The target is a DUF1788 domain-containing protein from a Leptospiraceae bacterium: MFLNCTAHKLTEEQINTIRELYTEVIVELKDDNSILHSKLVNCPSEIGELQELARNLLEYLKVKYSESKGKLVIHFPIGSPAFNALFFRHQERENLPLCFVFSHTERKSVDEKQEDGSVIKRSIFQFVKFIEI

The starting design is a 75-residue minibinder: SEAFIAEFAEESERLLDMAAGGDADPDEAFDAFIEMLLRFGEEAEEDEEEDEEEWEEWAQLAVYVQRRILRRRRA

Here is the predicted structure of the unmutated complex.
Amino acid sequence: MFLNCTAHKLTEEQINTIRELYTEVIVELKDDNSILHSKLVNCPSEIGELQELARNLLEYLKVKYSESKGKLVIHFPIGSPAFNALFFRHQERENLPLCFVFSHTERKSVDEKQEDGSVIKRSIFQFVKFIEI
Amino acid sequence: SEAFIAEFAEESERLLDMAAGGDADPDEAFDAFIEMLLRFGEEAEEDEEEDEEEWEEWAQLAVYVQRRILRRRRA
Repeated sequence: MFLNCTAHKLTEEQINTIRELYTEVIVELKDDNSILHSKLVNCPSEIGELQELARNLLEYLKVKYSESKGKLVIHFPIGSPAFNALFFRHQERENLPLCFVFSHTERKSVDEKQEDGSVIKRSIFQFVKFIEI
Repeated sequence: SEAFIAEFAEESERLLDMAAGGDADPDEAFDAFIEMLLRFGEEAEEDEEEDEEEWEEWAQLAVYVQRRILRRRRA
């Protein structure tokens, strides 16, 4: 099972890579647990609320780990930088062998023509690969 | 921003040095790192400098630094 926790839709390139390297079973957190995903996207700033949210996400991931029979790849990050750091502190304490991946993207400059005929450079991010963390 | 990146690097080095020196509790280094991330998050919201890709890169970096602190505690 590949679980997308990020706020982003998977691109065709990402989906093809997942099917080739990991699994055909792709689950979106946004669809599987919309309440949890919404809280993560609107991440709180209070430390106590962050701790509760991290615990809730870890419990959800334990259920998905069991459902996948230990064949779970988790696509991160989600929420604020502080949340992600705190979450991994809690995850390390559980000593559960969860597999987390980030998407490695490369910033590319493309020329974009404006309605007035001028050309500006715009940055795009292109998927390269997943990185196991 | 450049100011943020410079301050983040300086604070991260200080926390890693505290963990390596053996004089500081690793949990204190972790707590200080989390408070720094919260402070910078509030500053970024106030400046309205929100780039989703930059925010995700910052989240990834925070995870890498955090795992280095944890690994030093285990060693």

The site centres on a target helix carrying Pro81, Ala82, Ala85, Leu86 and Phe88, followed by the charged Arg89, Glu92 and Arg93. The target's Ile47, Pro77, Phe102 and Ile133 offer more nonpolar surface nearby. The binder meets this site with its second and third helices.

All structures and binding effects here are predicted by a model, and none is an experimental result. Each design is compared with the parent sequence, meaning the best one up to that point.

## Design 1: A62M/R67H

In binder helix 3, Ala62 rests against the target's Pro81, while Arg67 only grazes target residues Phe88, Gln91, Glu92 and Ile133. Predicted affinity falls sharply, and the binder can no longer be placed reliably. Methionine may be too large for the space beside Pro81, although the histidine could also contribute.

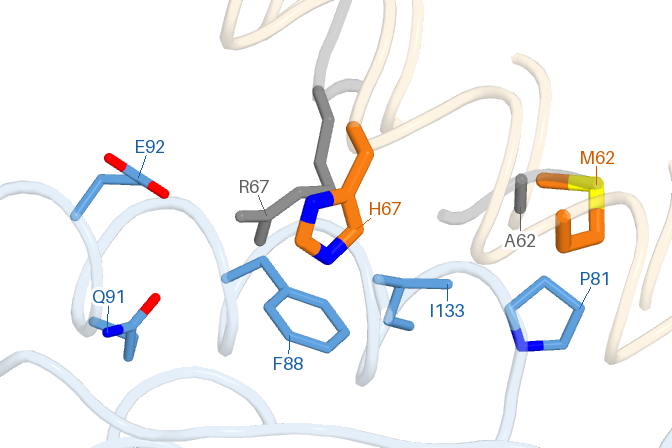
A62M/R67H near the target's Pro81, Phe88, Glu92 and Ile133, with old side chains gray, new ones orange and target residues blue. The close-ups each come from a single predicted structure, whose polar contacts are dashed; a bond that most other predictions lack is treated as absent in the text.

## Design 2: Q60L/L70E

Also in helix 3, Gln60 touches the target's Pro77 and Phe102, and Leu70 its Arg89 and Glu92. The pair gives a predicted gain and is carried forward. Leu60 lies against target Phe102 and Ile133, while Glu70 forms a salt bridge with target Arg93. Either could explain the gain, since one matches a nonpolar patch and the other complements a positive charge.

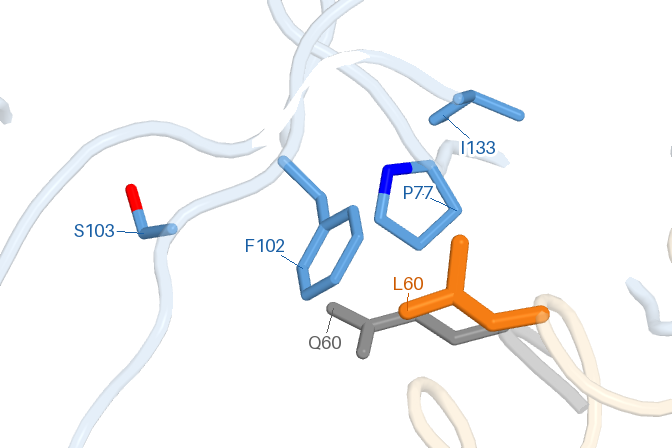
Q60L beside the target's Pro77, Phe102 and Ile133.

## Design 3: I34V/L37S

On binder helix 2, Ile34 contacts the target's Ile47 and Leu86, and Leu37 covers its Pro81 and Ala82. This is a much poorer predicted binder, with no dependable bound arrangement. Both substitutions remove nonpolar surface, and leucine to serine is chemically the more drastic.

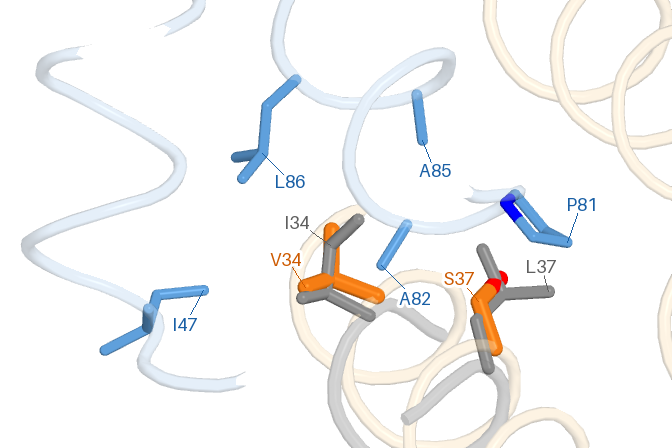
I34V/L37S with the target's Ile47, Pro81, Ala82 and Leu86.

## Design 4: Q66Y

The binder's Gln66 sits among target Ala85, Phe88 and Arg89 and hydrogen-bonds to target Glu92. Tyrosine is predicted to diminish binding greatly. The modelled complex is too uncertain to show why, though the ring may be hard to accommodate in this particular sequence.

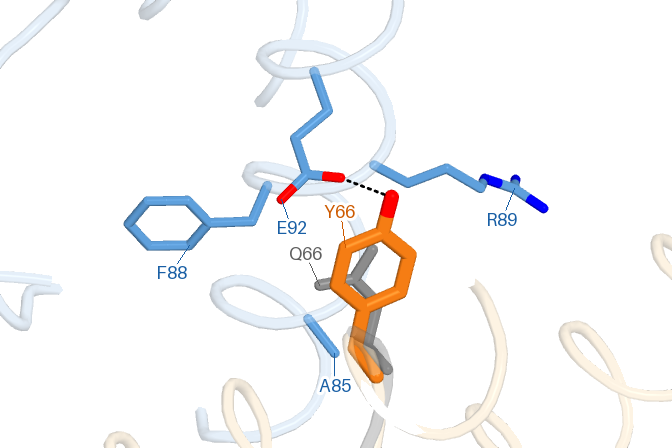
Q66Y among the target's Ala85, Phe88, Arg89 and Glu92.

## Design 5: F30Y/E53R

Phe30 of helix 2 lies across the target's Ala85, Leu86 and Arg89, and Glu53 of helix 3 touches its Phe125. Predicted affinity falls. Arg53 still reaches Phe125, but Tyr30 leaves Ala85 and Leu86 and contacts target Arg89 and Arg93. The hydroxyl may draw the ring toward polar surroundings, though the charge reversal at 53 cannot be excluded.

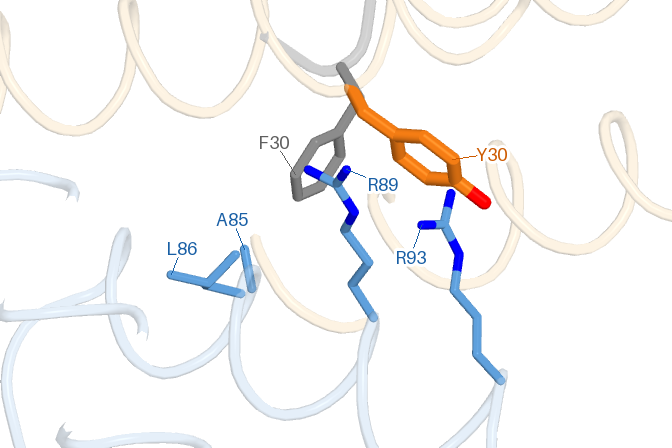
F30Y near the target's Ala85, Leu86, Arg89 and Arg93.

## Design 6: W58A/R72I

In helix 3, Trp58 leans on the target's Pro81, and Arg72 has no consistent partner on the target. Predicted affinity rises, so both substitutions join the parent sequence. Ala58 still touches Pro81, suggesting that the large ring is unnecessary. No new contact accounts for the gain.

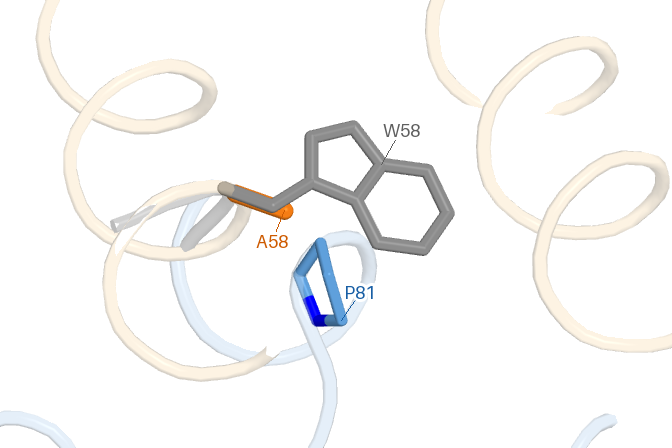
W58A beside the target's Pro81.

## Design 7: I34V/A62G

The binder's Ile34 meets target Ile47 and Leu86, and its Ala62 meets target Pro81. The result is a large predicted loss. Val34 keeps both partners, whereas Gly62 loses Pro81 and only brushes target Ala85. Glycine is the likelier cause, since it removes a contacting methyl group and tends to destabilize helices.

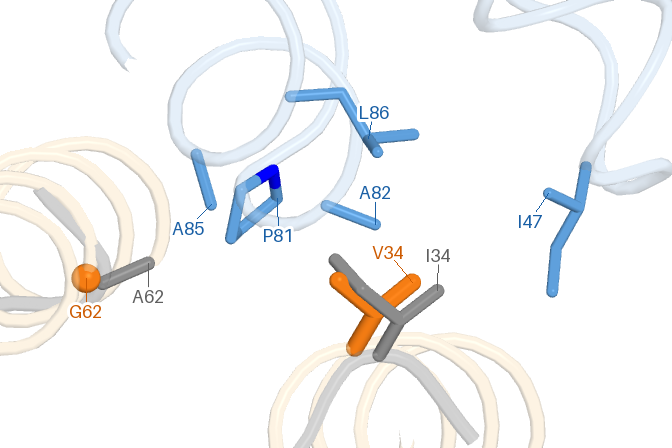
I34V/A62G with the target's Ile47, Pro81, Ala85 and Leu86.

## Design 8: Q66Y/R67K

The binder's Gln66 hydrogen-bonds to target Glu92, and its neighbour Arg67 to the backbone of target Ile133. Predicted affinity is about unchanged, and the parent sequence stays. Tyr66 contacts target Phe88 and Arg89 and keeps the hydrogen bond. Lys67 gains a salt bridge to Glu92 while binder Glu70 loses its bridge to target Arg93, perhaps an even trade. The contrast with design 4 could reflect either Lys67 or the intervening W58A/R72I.

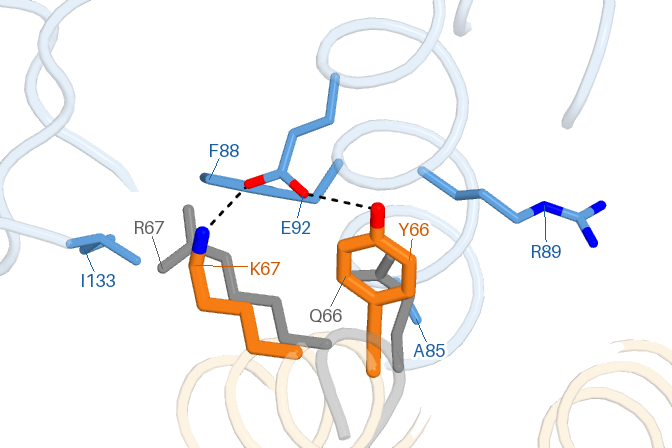
Q66Y/R67K near the target's Phe88, Arg89, Glu92 and Ile133.

## Design 9: I34V

Here the only change is to binder Ile34, which rests on target Ile47 and Leu86. Predicted binding holds level, and isoleucine is retained. Valine reaches the same partners. This points to A62G as the source of the loss in design 7 and, less directly, to L37S in design 3.

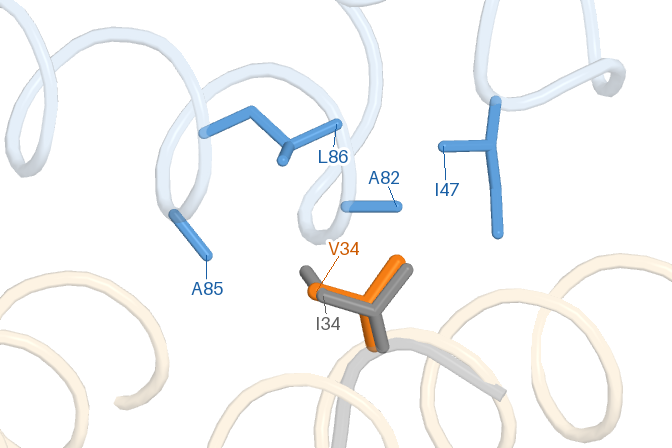
I34V beside the target's Ile47 and Leu86.

## Design 10: D27I

Asp27 in helix 2 forms salt bridges with the target's Arg89 and Arg93. Predicted affinity falls steeply with isoleucine, which hardly reaches Arg89. The binder's Glu70 and Arg73 also stop resting against Arg93. The carboxylate probably both balances these arginines and holds them in position for other contacts.

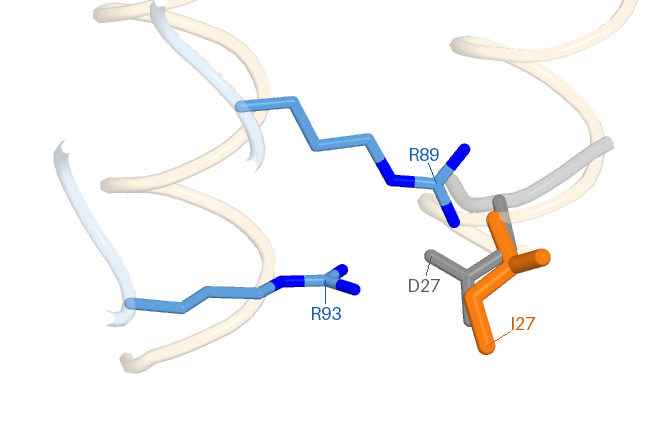
D27I facing the target's Arg89 and Arg93.

## Design 11: F33Y

Phe33, on helix 2, makes only glancing contact with the target's Ala85. Adding a hydroxyl produces a far poorer predicted binder. Tyr33 has no lasting target contact, so the interface offers little explanation. One possibility is that the hydroxyl disturbs the binder's own core.

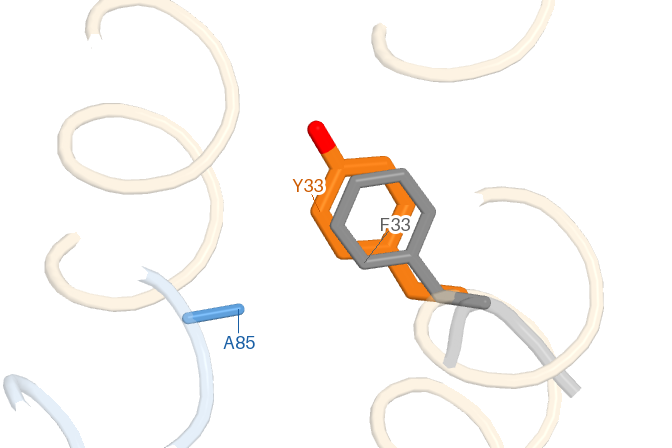
F33Y near the target's Ala85.

## Design 12: L37K/E53I

The binder's Leu37 covers target Pro81 and Ala82, and its Glu53 touches target Phe125. A large predicted loss follows, leaving the binder's placement uncertain. A charge on that nonpolar patch is a plausible cause, consistent with design 3, but neither design changes Leu37 alone.

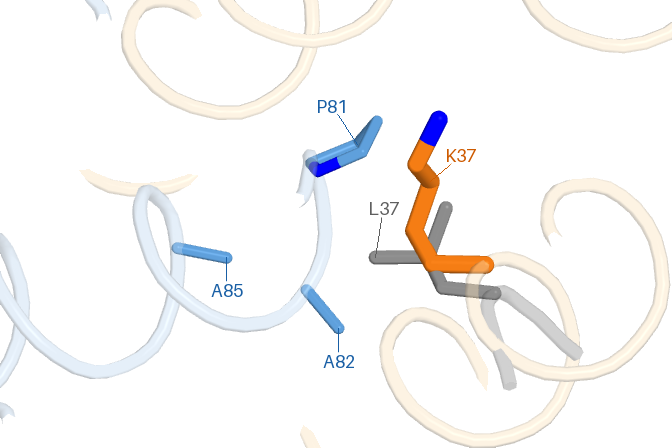
L37K with the target's Pro81, Ala82 and Ala85.

## Design 13: L60Y/R73Q

On helix 3, Leu60 contacts the target's Phe102, and Arg73 lies against its Arg93 despite their like charges. Together the substitutions are predicted to diminish binding severely. Tyr60 touches target Phe102 and Ile133, while Gln73 disengages. The ring may fit less well than leucine, or the arginine contact may be useful; the contacts do not settle which.

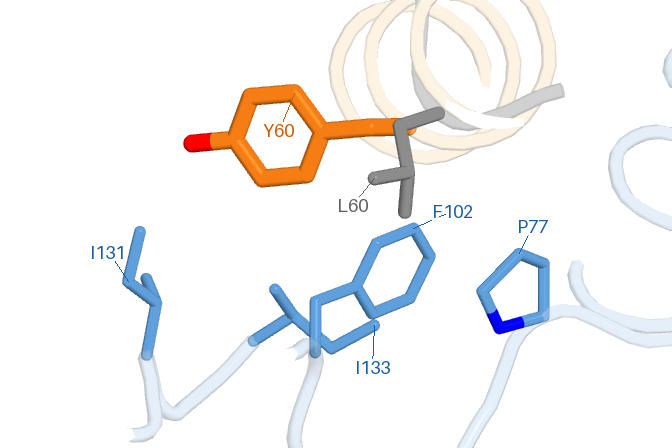
L60Y among the target's Pro77, Phe102, Ile131 and Ile133.

## Design 14: V63L/R67W

The binder's Val63 sits on target Asn84 and Phe88, and its Arg67 hydrogen-bonds to the backbone of target Ile133. This design is a poorer predicted binder. Leu63 exchanges Asn84 for target Phe102, and Trp67 merely skims target Glu92. The lost hydrogen bond or the extra bulk may outweigh a new salt bridge from binder Arg71 to Glu92.

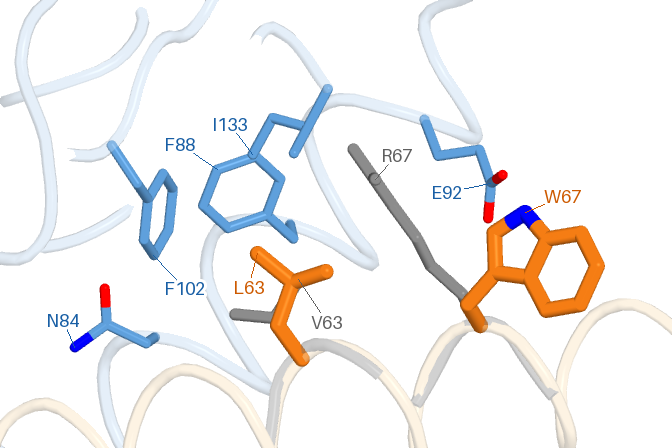
V63L/R67W near the target's Asn84, Phe88, Glu92, Phe102 and Ile133.

## Design 15: D25T

Asp25 lies in the binder loop before helix 2, without a regular target contact. Threonine is predicted to boost binding and enters the parent sequence. Thr25 also stays clear of the target, though binder Leu60 and Arg67 now settle against target Ile133. The effect seems indirect, perhaps through loop shape or reduced negative charge.

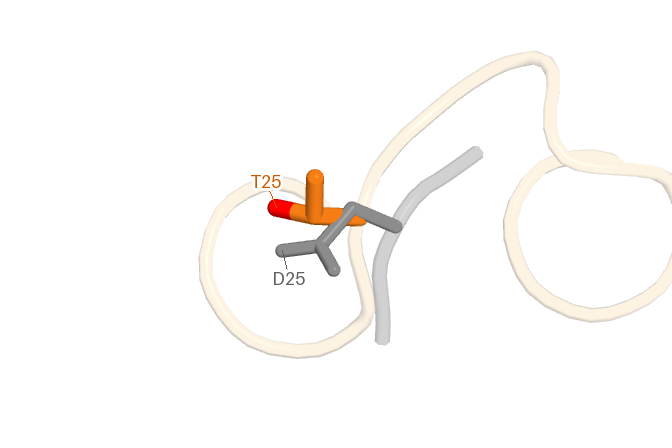
D25T, with no target residue close enough to be drawn.

## Design 16: F30Q/L38F

In helix 2, Phe30 spans the target's Ala85, Leu86 and Arg89, and Leu38 its Ser45, Ile47 and Ala82. Predicted affinity falls a long way. Gln30 retains only Arg89, and binder Asp27 loses its salt bridge to that residue. Phe38 leaves Ala82 and adds target Glu46 and Leu50. As in design 5, losing nonpolar contact at position 30 may be costly, but the larger residue at 38 could share the blame.

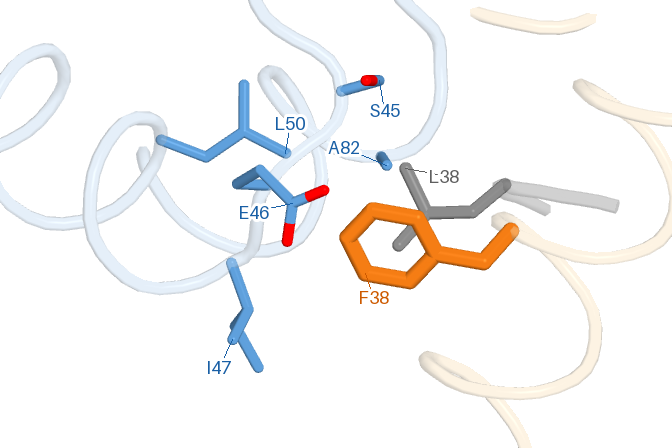
L38F beside the target's Ser45, Glu46, Ile47, Leu50 and Ala82.

## Design 17: A6R

Ala6 belongs to binder helix 1 and makes no persistent target contact. There is no clear predicted gain or loss, so the substitution is dropped. Arg6 does not engage the target either, which probably explains its neutrality.

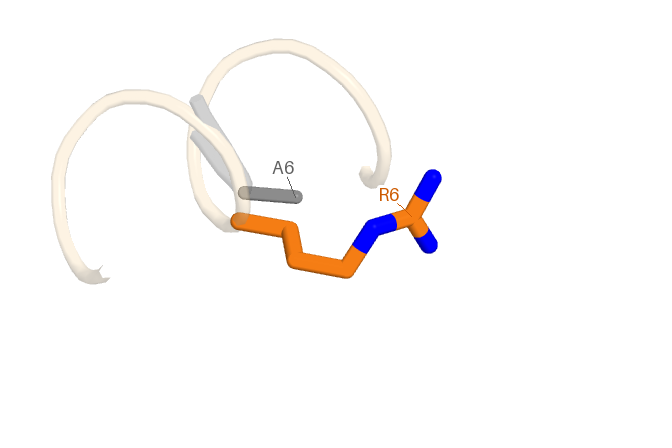
A6R, with no target residue within drawing range.

## Design 18: A59N

Ala59 in helix 3 touches the target's Pro77 and Asn84. Predicted affinity stays much the same, and alanine remains. Asn59 adds contacts with target Ser80 and Pro81 and a hydrogen bond to the backbone of target Gly79, while binder Ala58 loses Pro81. The cost of stripping water from the amide may cancel the benefit.

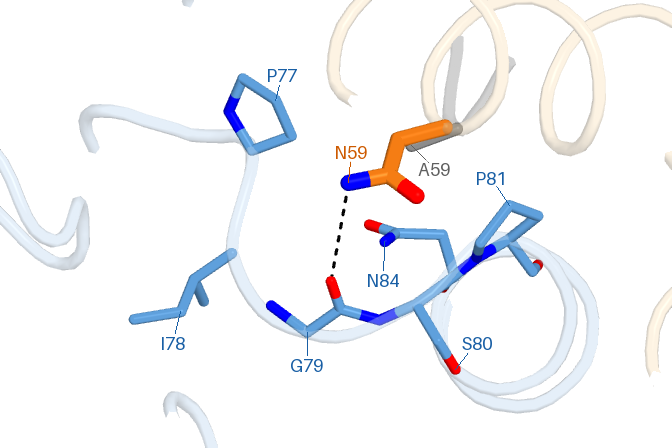
A59N with the target's Pro77, Gly79, Ser80, Pro81 and Asn84.

## What the predictions favor

The best design overall is design 15, which carries D25T/W58A/Q60L/L70E/R72I and is a far better predicted binder than the start: SEAFIAEFAEESERLLDMAAGGDATPDEAFDAFIEMLLRFGEEAEEDEEEDEEEWEEAALLAVYVQRRIERIRRA

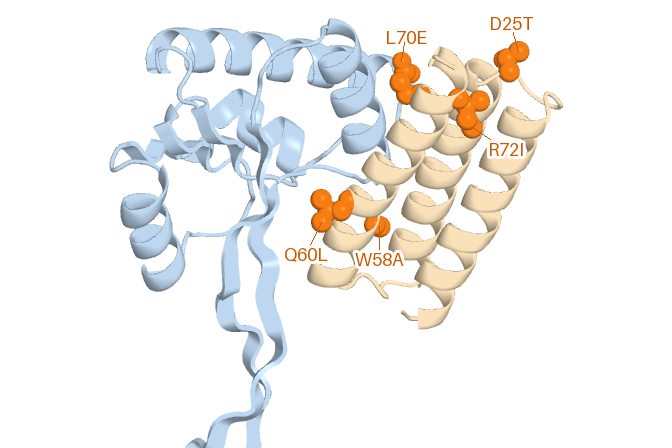
The final complex, with the target pale blue, the binder pale orange and side chains that differ from the start as orange spheres.

The predictions favor a closely fitted nonpolar centre. Binder Phe30, Ile34, Leu37 and Leu38 cover the target's Ile47, Pro81, Ala82, Ala85 and Leu86, with valine also acceptable at 34. Alanine suits binder positions 58, 59 and 62, where helix 3 passes target Pro77 and Pro81. Medium aliphatic residues, Leu60 and Val63, meet target Phe102 and Phe88.

At the charged end, they favor acidic binder residues at 27 and 70 facing target Arg89 and Arg93, with the most direct evidence for Asp27. Side chains able to donate hydrogen bonds at 66 and 67 suit target Glu92 and the Ile133 backbone.

The clearest things to avoid in the binder are a hydrophobic replacement for Asp27, tyrosine at 33 and glycine at 62. Polar residues at 30 or 37 and extra bulk at 60, 62 or 63 also accompany predicted losses, although that evidence comes only from paired substitutions.